Target, a STAS domain-containing protein from Paraglaciecola: MCITFTHEVDKANKLLICEVKGLVETSLDAEHLLKNVVKLAGKGQVKNVVVDVTELSIGYSSMHMANLMLTMQNEGWLVDIKIARIVEPKDNAQNLVGEMAEKYNLPIKNFDNRSDALIWLLFNK

Starting design, a 69-residue minibinder: MTEAELEREVRELREKLGLVGREIARLQRSPPTRKERREIRSLRRAKAELRKQLPEAERELAAARARNQ

Here is the predicted structure of the unmutated complex.
């Protein structure tokens, strides 16, 4: 497995903090990672998630990415959760994830730092 | 707004203030880098906005409680 996943529930700040490194080879692997994040947020009783993906590479096509986003929207995977993603600003694939999430009106947004991510989580419904 | 809705709003504003304050404190545990100084500035602006909103919500809650007693 080429993916390292770590997490921490920050109870004082009511956050799930995740870090994912490696290569996501398929959109099914991306789906599994996302569902694990949602599961962990539920177990921690938190609705706000910060995921650091600055060292994560995306190995599946933009067509599969769009299909995944549409499925998330139609099936309501993120109804009770907001996900701020910390990305490398020049990572085109990760930037496309943020653009598609916005297009499909998903509660997912990209940031280049933790503080702006926290501000978004606090002030956006 | 109902008294219950105002109680929730005040509680949420207080929780957000706590979160922003703890994040500023975390960044200041060591001398901050240039990037971290920019982050602290953004967090301080967010904190100031919450400090503006909270007293008004608290006044509205107090008024709602007075009407219901």
């Amino acid at each position: 497995m080429c993916i390292t996943f770590t997490h921490e529930v920050d109870k004082a700040n009511k956050l799930l903090i995740c870090e994912v490194k490696g290569l996501v080879e398929t959109s099914l692997d991306a789906e599994h990672l996302l569902k694990n994040v949602v599961k962990l947020a539920g177990k921690g009783q938190v609705k706000n998630v910060v995921v650091d993906v600055t060292e994560l590479s995306i190995g599946y096509s933009s067509m599969h990415m769009a299909n995944l986003m549409l499925t998330m929207q139609n099936e309501g995977w993120l109804v009770d959760i907001k996900i701020a993603r910390i990305v490398e600003p020049k990572d085109n694939a990760q930037n496309l994830v943020g653009e598609m999430a916005e297009k499909y009106n998903l509660p997912i947004k990209n940031f280049d730092n933790r503080s702006d991510a926290l501000i978004w989580l606090l002030f956006n419904k | 707004m109902t008294e219950a809705e105002l109680e929730r709003e005040v509680r949420e504003l207080r929780e957000k203030l706590g979160l922003v304050g703890r994040e500023i404190a975390r960044l200041q545990r060591s001398p901050p880098t240039r990037k971290e100084r920019r982050e602290i500035r953004s967090l301080r602006r967010a904190k100031a906005e919450l400090r503006k909103q909270l007293p008004e919500a608290e006044r509205e809650l107090a008024a709602a409680r007075a009407r219901n007693q």

The site centred on a target helix, polar at one end (Arg114, Ser115, Asp116) and hydrophobic further along (Leu118, Ile119, Leu122, Phe123). Target Asp112 and Asn113 lay in the preceding loop, with the segment around Asn13 alongside. Two binder helices covered this surface.

All structures and binding outcomes here came from computation, not experiment. Each variant was compared with the parent sequence, meaning the best design at that point.

## Variant 1: E39A+S42V

E39A+S42V, in the binder's second helix, lowered predicted affinity. Binder Glu39 had rested against target Asn113 and hydrogen-bonded to Ser115, while binder Ser42 only grazed target Asp116 and Ile119. Alanine cannot form that bond, but no reliable binding mode emerged, and neither mutation was isolated.

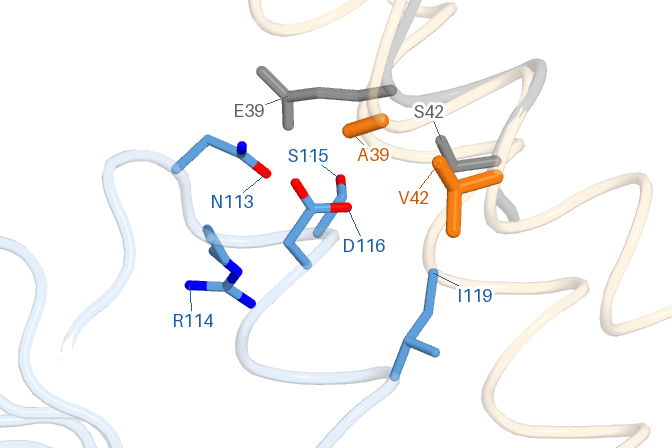
E39A+S42V overlaid on the parent pose, with old side chains gray, new ones orange, and target residues including Ser115 and Asp116 blue. These views use one predicted model apiece and draw its polar contacts as dashes; the text goes by what most predictions agree on, which may be fewer bonds.

## Variant 2: E39Q

With E39Q, predicted affinity fell sharply. Glutamine keeps glutamate's size and can hydrogen-bond, yet the binder could not be placed confidently. This suggested that the charged carboxylate mattered beside target Ser115, as it often does near the start of a helix.

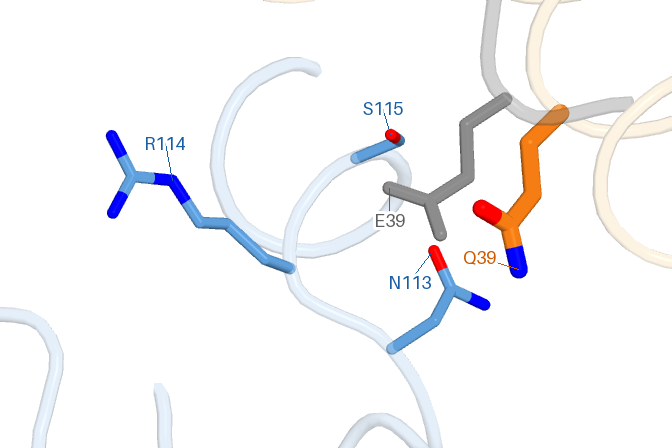
E39Q beside target Asn113, Arg114 and Ser115.

## Variant 3: E39P

E39P was inferior by the score. Proline offers no side-chain partner for target Ser115 and can distort a helix. With the bound geometry uncertain, the contacts did not explain why it cost less than glutamine.

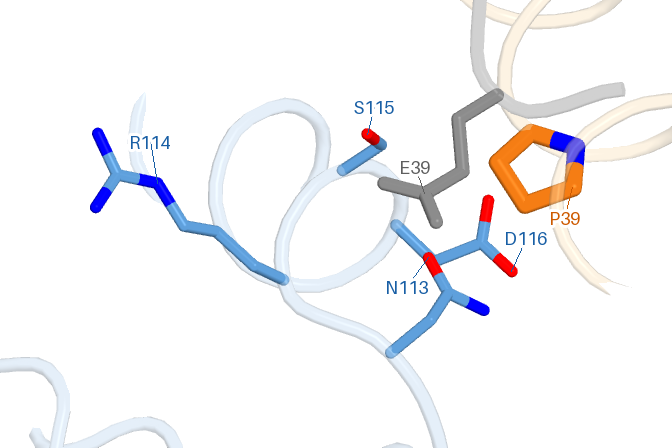
E39P with target Asn113 through Asp116.

## Variant 4: E23D

Predicted binding was greatly reduced by E23D, in the first helix. Binder Glu23 had formed a salt bridge with target Arg114 and lain against Leu118. Aspartate keeps the charge but is one carbon shorter, so reach may have been the problem, although no dependable model was available to show it.

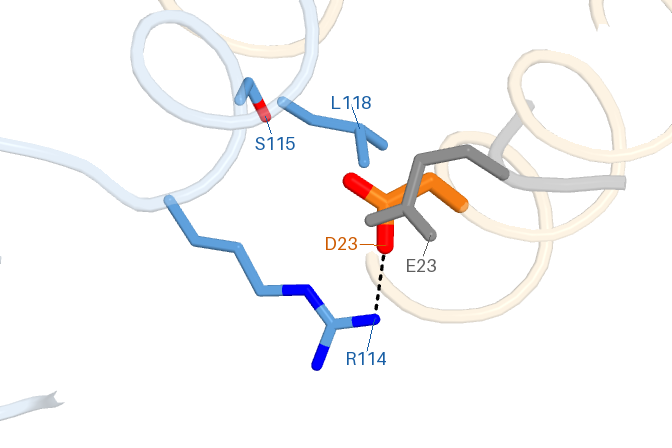
E23D near target Arg114, Ser115 and Leu118.

## Variant 5: S42Y+A46W

The pair S42Y+A46W scored as far inferior to the parent sequence. Binder Ala46 had sat against target Phe123, one helical turn from the binder's Ser42. Two large rings in place of small side chains may have crowded the interface, and the complex was no longer predicted with confidence.

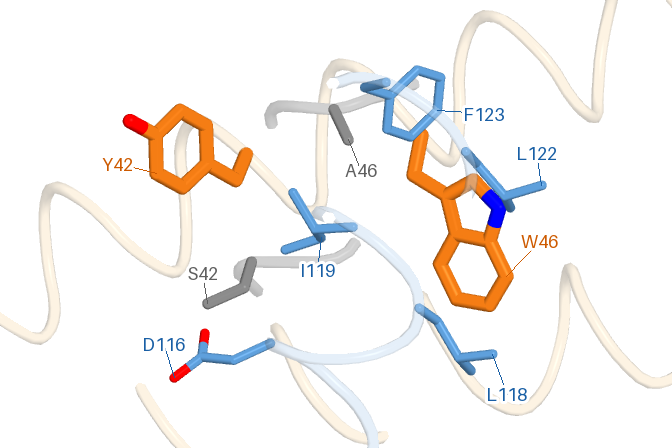
S42Y+A46W with target Asp116, Ile119, Leu122 and Phe123.

## Variant 6: S42F

S42F gave much lower predicted affinity, and the binder's placement became uncertain. Where serine had made only glancing contact, phenylalanine would bring a bulky nonpolar ring toward target Asp116, plausibly shielding that charge from water without offering a hydrogen bond.

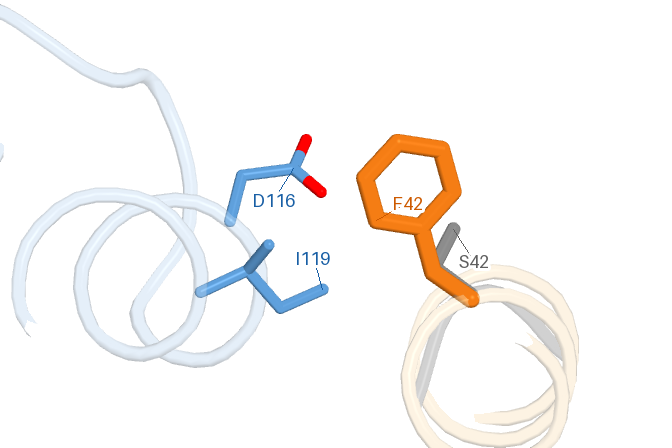
S42F superimposed on the parent pose, beside target Asp116 and Ile119.

## Variant 7: S42H

Predicted affinity rose with S42H, which entered the parent sequence. Binder His42 hydrogen-bonded to target Asp116, which serine had scarcely reached, and binder Leu19 gained packing against target Leu118. Given the phenylalanine result, histidine's advantage probably lay in combining reach with a smaller, polar ring.

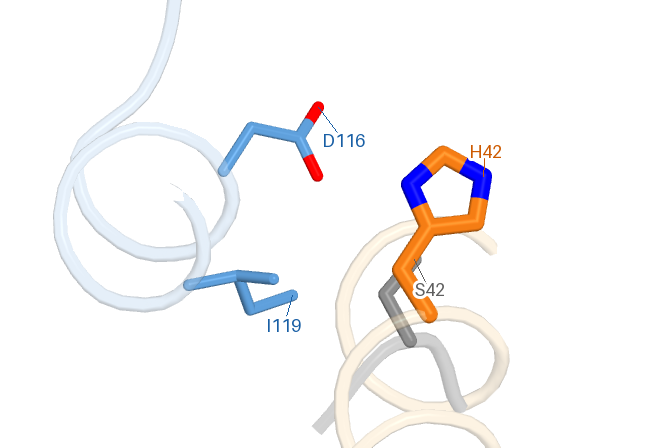
S42H beside target Asp116 and Ile119.

## Variant 8: R26W

R26W reduced predicted binding severely. Binder Arg26 had held a positive charge close to target Arg114, an apparent liability. Tryptophan removed that charge but found no stable contact, and binder Leu19 lost its packing on target Leu118. Any relief from repulsion seemed to be outweighed.

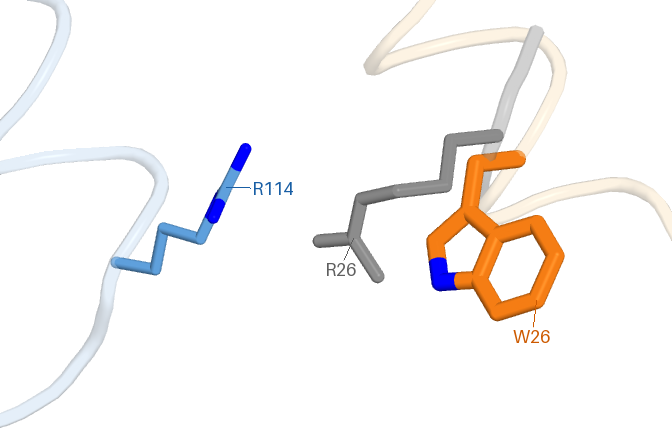
R26W and target Arg114.

## Variant 9: V20I+E23F

For V20I+E23F, predicted affinity was far lower, with no trustworthy bound arrangement. Binder Val20 had only brushed target Leu122, whereas binder Glu23 had paired with target Arg114. Losing that salt bridge was a likely cause, though this variant could not separate the mutations.

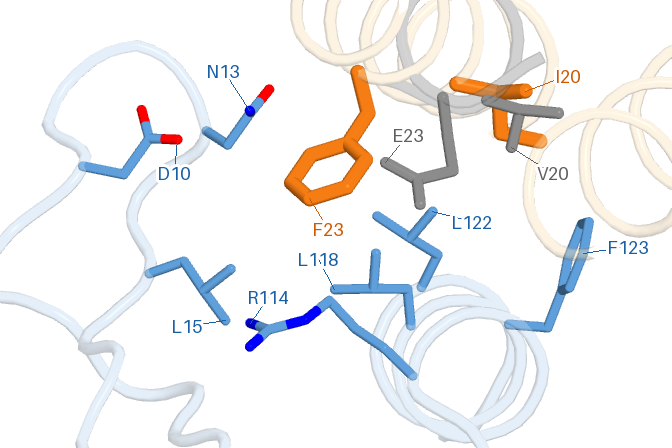
V20I+E23F with target residues including Arg114, Leu118 and Leu122.

## Variant 10: E23G

E23G was far inferior by the score. Glycine removes the side chain that had met target Arg114 and Leu118, and it also tends to loosen helices. Either effect could explain why the binder had no well-defined position on the target.

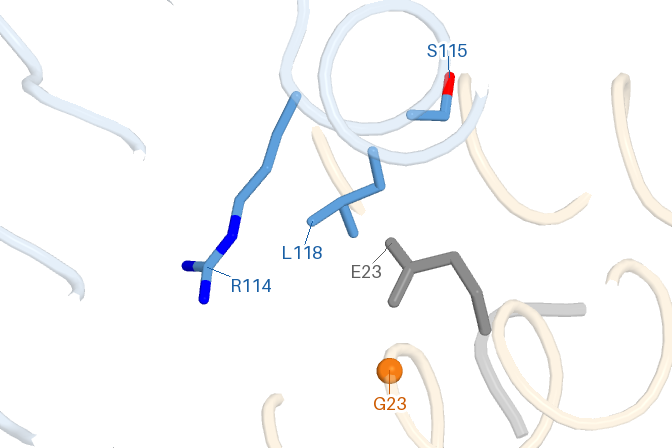
E23G near target Arg114, Ser115 and Leu118.

## Variant 11: K16I+E39D

Predicted affinity fell steeply with K16I+E39D, and no convincing complex emerged. Binder Lys16 had lain against target Leu122 and hydrogen-bonded to its backbone, a bond isoleucine's side chain cannot make. The shorter binder Asp39 might also have missed target Ser115. Their separate costs remained unknown.

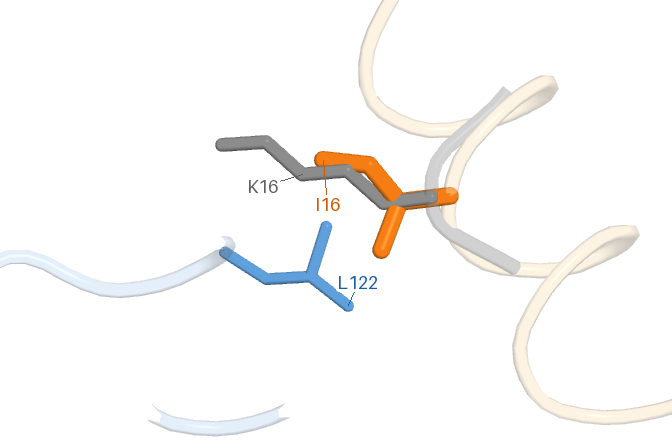
K16I overlaid on the parent pose, beside target Leu122.

## Variant 12: R26D+L50F

R26D+L50F left predicted binding essentially unchanged and was not kept. Binder Asp26 made no lasting contact, despite now carrying a charge opposite to target Arg114. Binder Phe50 reached both target Leu122 and Phe123, where leucine had met only Phe123. The mutations may have been neutral or may have offset each other.

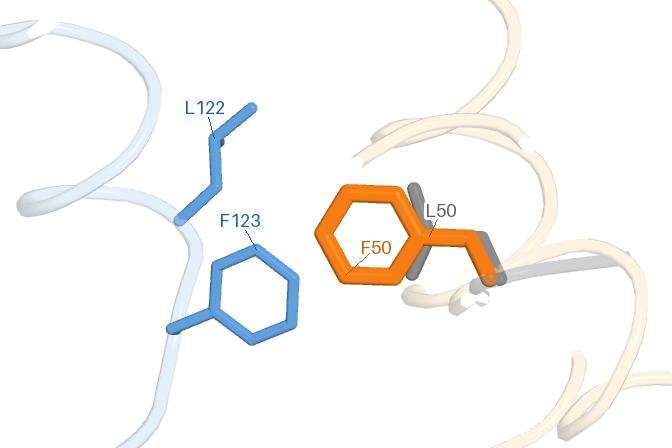
L50F with target Leu122 and Phe123.

## Variant 13: E49I+L50F

E49I+L50F was superior by the score, and both mutations were carried forward. Binder Phe50 again spanned target Leu122 and Phe123, while binder Ile49 packed against Phe123 as glutamate had. Replacing a charge with hydrocarbon plausibly suited this hydrophobic patch, although neither mutation was tested alone.

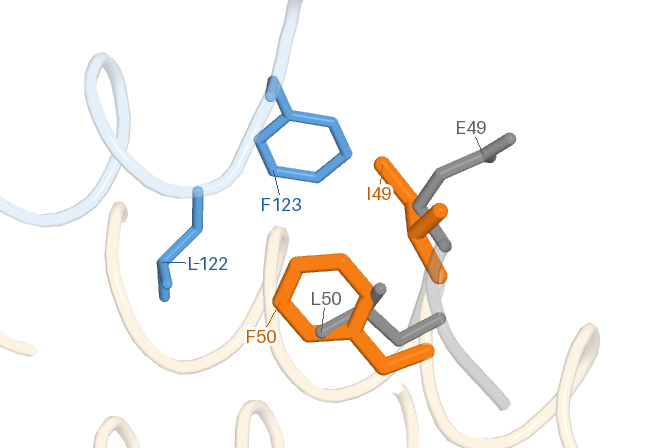
E49I+L50F with target Leu122 and Phe123.

## Variant 14: E15A+V20I

Predicted binding improved with E15A+V20I, making this the parent sequence. Binder Ala15 gave up glutamate's salt bridge to target Lys14, but touched Ala12 and made a backbone hydrogen bond to Asn13. Binder Ile20, one carbon larger than valine, settled against target Leu122.

Nearby, binder Glu12 took over the bridge to target Lys14, and binder Lys16 gained a backbone hydrogen bond to target Asn13. Binder Arg22 exchanged its bond to Asn13 for a salt bridge with target Asp10. The helix may have seated more snugly, with the credit belonging to the pair.

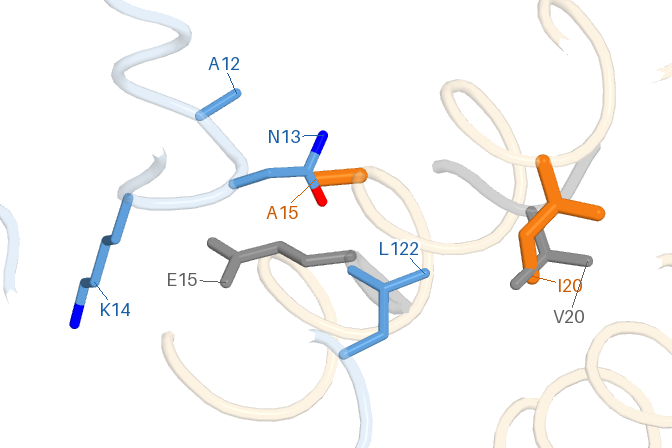
E15A+V20I with target Ala12, Asn13, Lys14 and Leu122.

## Variant 15: E23H+H42S

E23H+H42S had lower predicted affinity. Binder His23 kept the packing on target Arg114 and Leu118 and added a hydrogen bond to Ser115, but lacked the salt bridge. Binder Ser42 lost the bond to target Asp116, and binder Ala46 lost contact with target Ile119. The new bond apparently did not compensate.

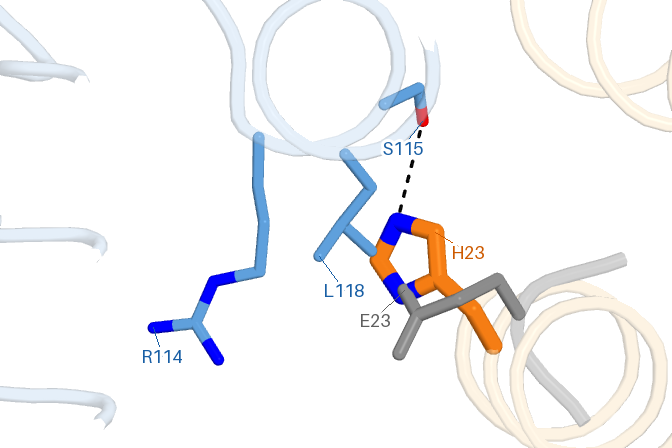
E23H beside target Arg114, Ser115 and Leu118.

## Variant 16: L27S

With L27S, predicted binding was reduced. Binder Leu27 had only skimmed target Ser115, and serine made no persistent contact. However, the hydrogen bond from binder Glu39 to Ser115 also disappeared, suggesting that leucine had supported the neighbouring interaction.

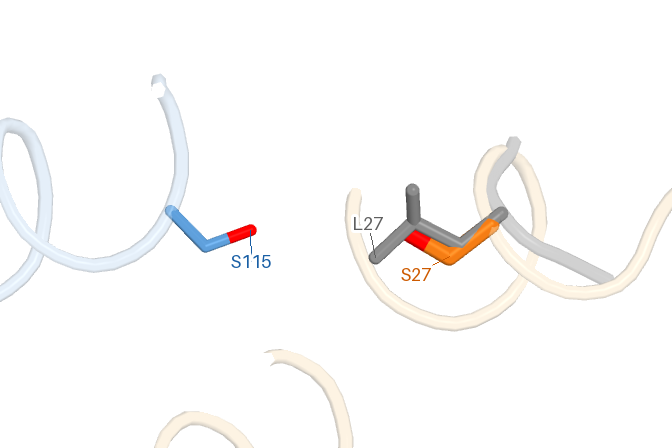
L27S and target Ser115.

## Variant 17: K16L+E39L

K16L+E39L brought a large fall in predicted affinity and left the binding mode unresolved. Leucine side chains could reproduce neither binder Lys16's hydrogen bond to the target Leu122 backbone nor binder Glu39's to target Ser115. Hydrophobic packing was presumably a poor substitute at one or both positions.

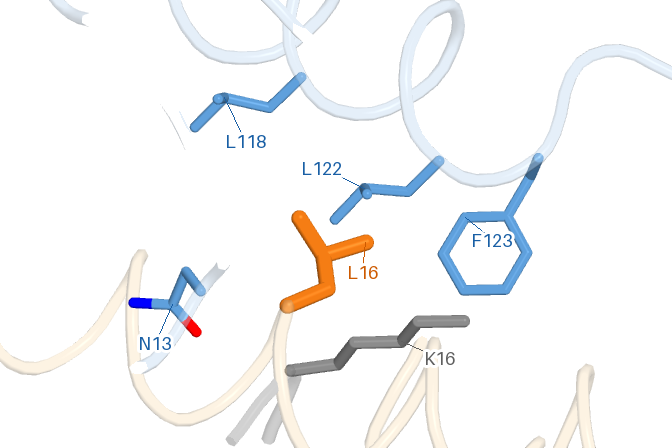
K16L with target Asn13, Leu118, Leu122 and Phe123.

## The final design and the target's preferences

Variant 14 ranked highest, carrying E15A+V20I+S42H+E49I+L50F. It was far superior to the start by the score, and its interface was predicted confidently.

Final sequence: MTEAELEREVRELRAKLGLIGREIARLQRSPPTRKERREIRHLRRAKAIFRKQLPEAERELAAARARNQ

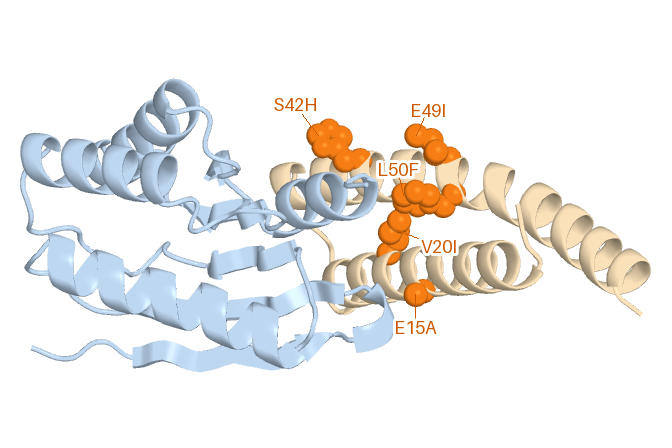
The final complex, with the target pale blue, the binder pale orange, and side chains that differ from the start as orange spheres.

At the polar end of the target helix, the predictions favored precise partners from the binder: Glu23 for target Arg114, Glu39 for target Ser115, and His42 for target Asp116, with binder Leu27 retained nearby. At the hydrophobic end, they favored designs placing binder Ile20, Ile49 and Phe50 against target Leu122 and Phe123, alongside the binder's Lys16 and small Ala46. Binder Leu19 and Leu43 added packing but were never varied. Around target Asn13, the preferred arrangement had a small binder Ala15 flanked by salt bridges from Glu12 and Arg22.

The predictions argued against replacing binder Glu23 or Glu39, even conservatively, and against phenylalanine at binder position 42 or tryptophan at 26. Hydrophobic replacements for binder Lys16, and tyrosine at 42 with tryptophan at 46, also looked worth avoiding, though that evidence came only from paired mutations.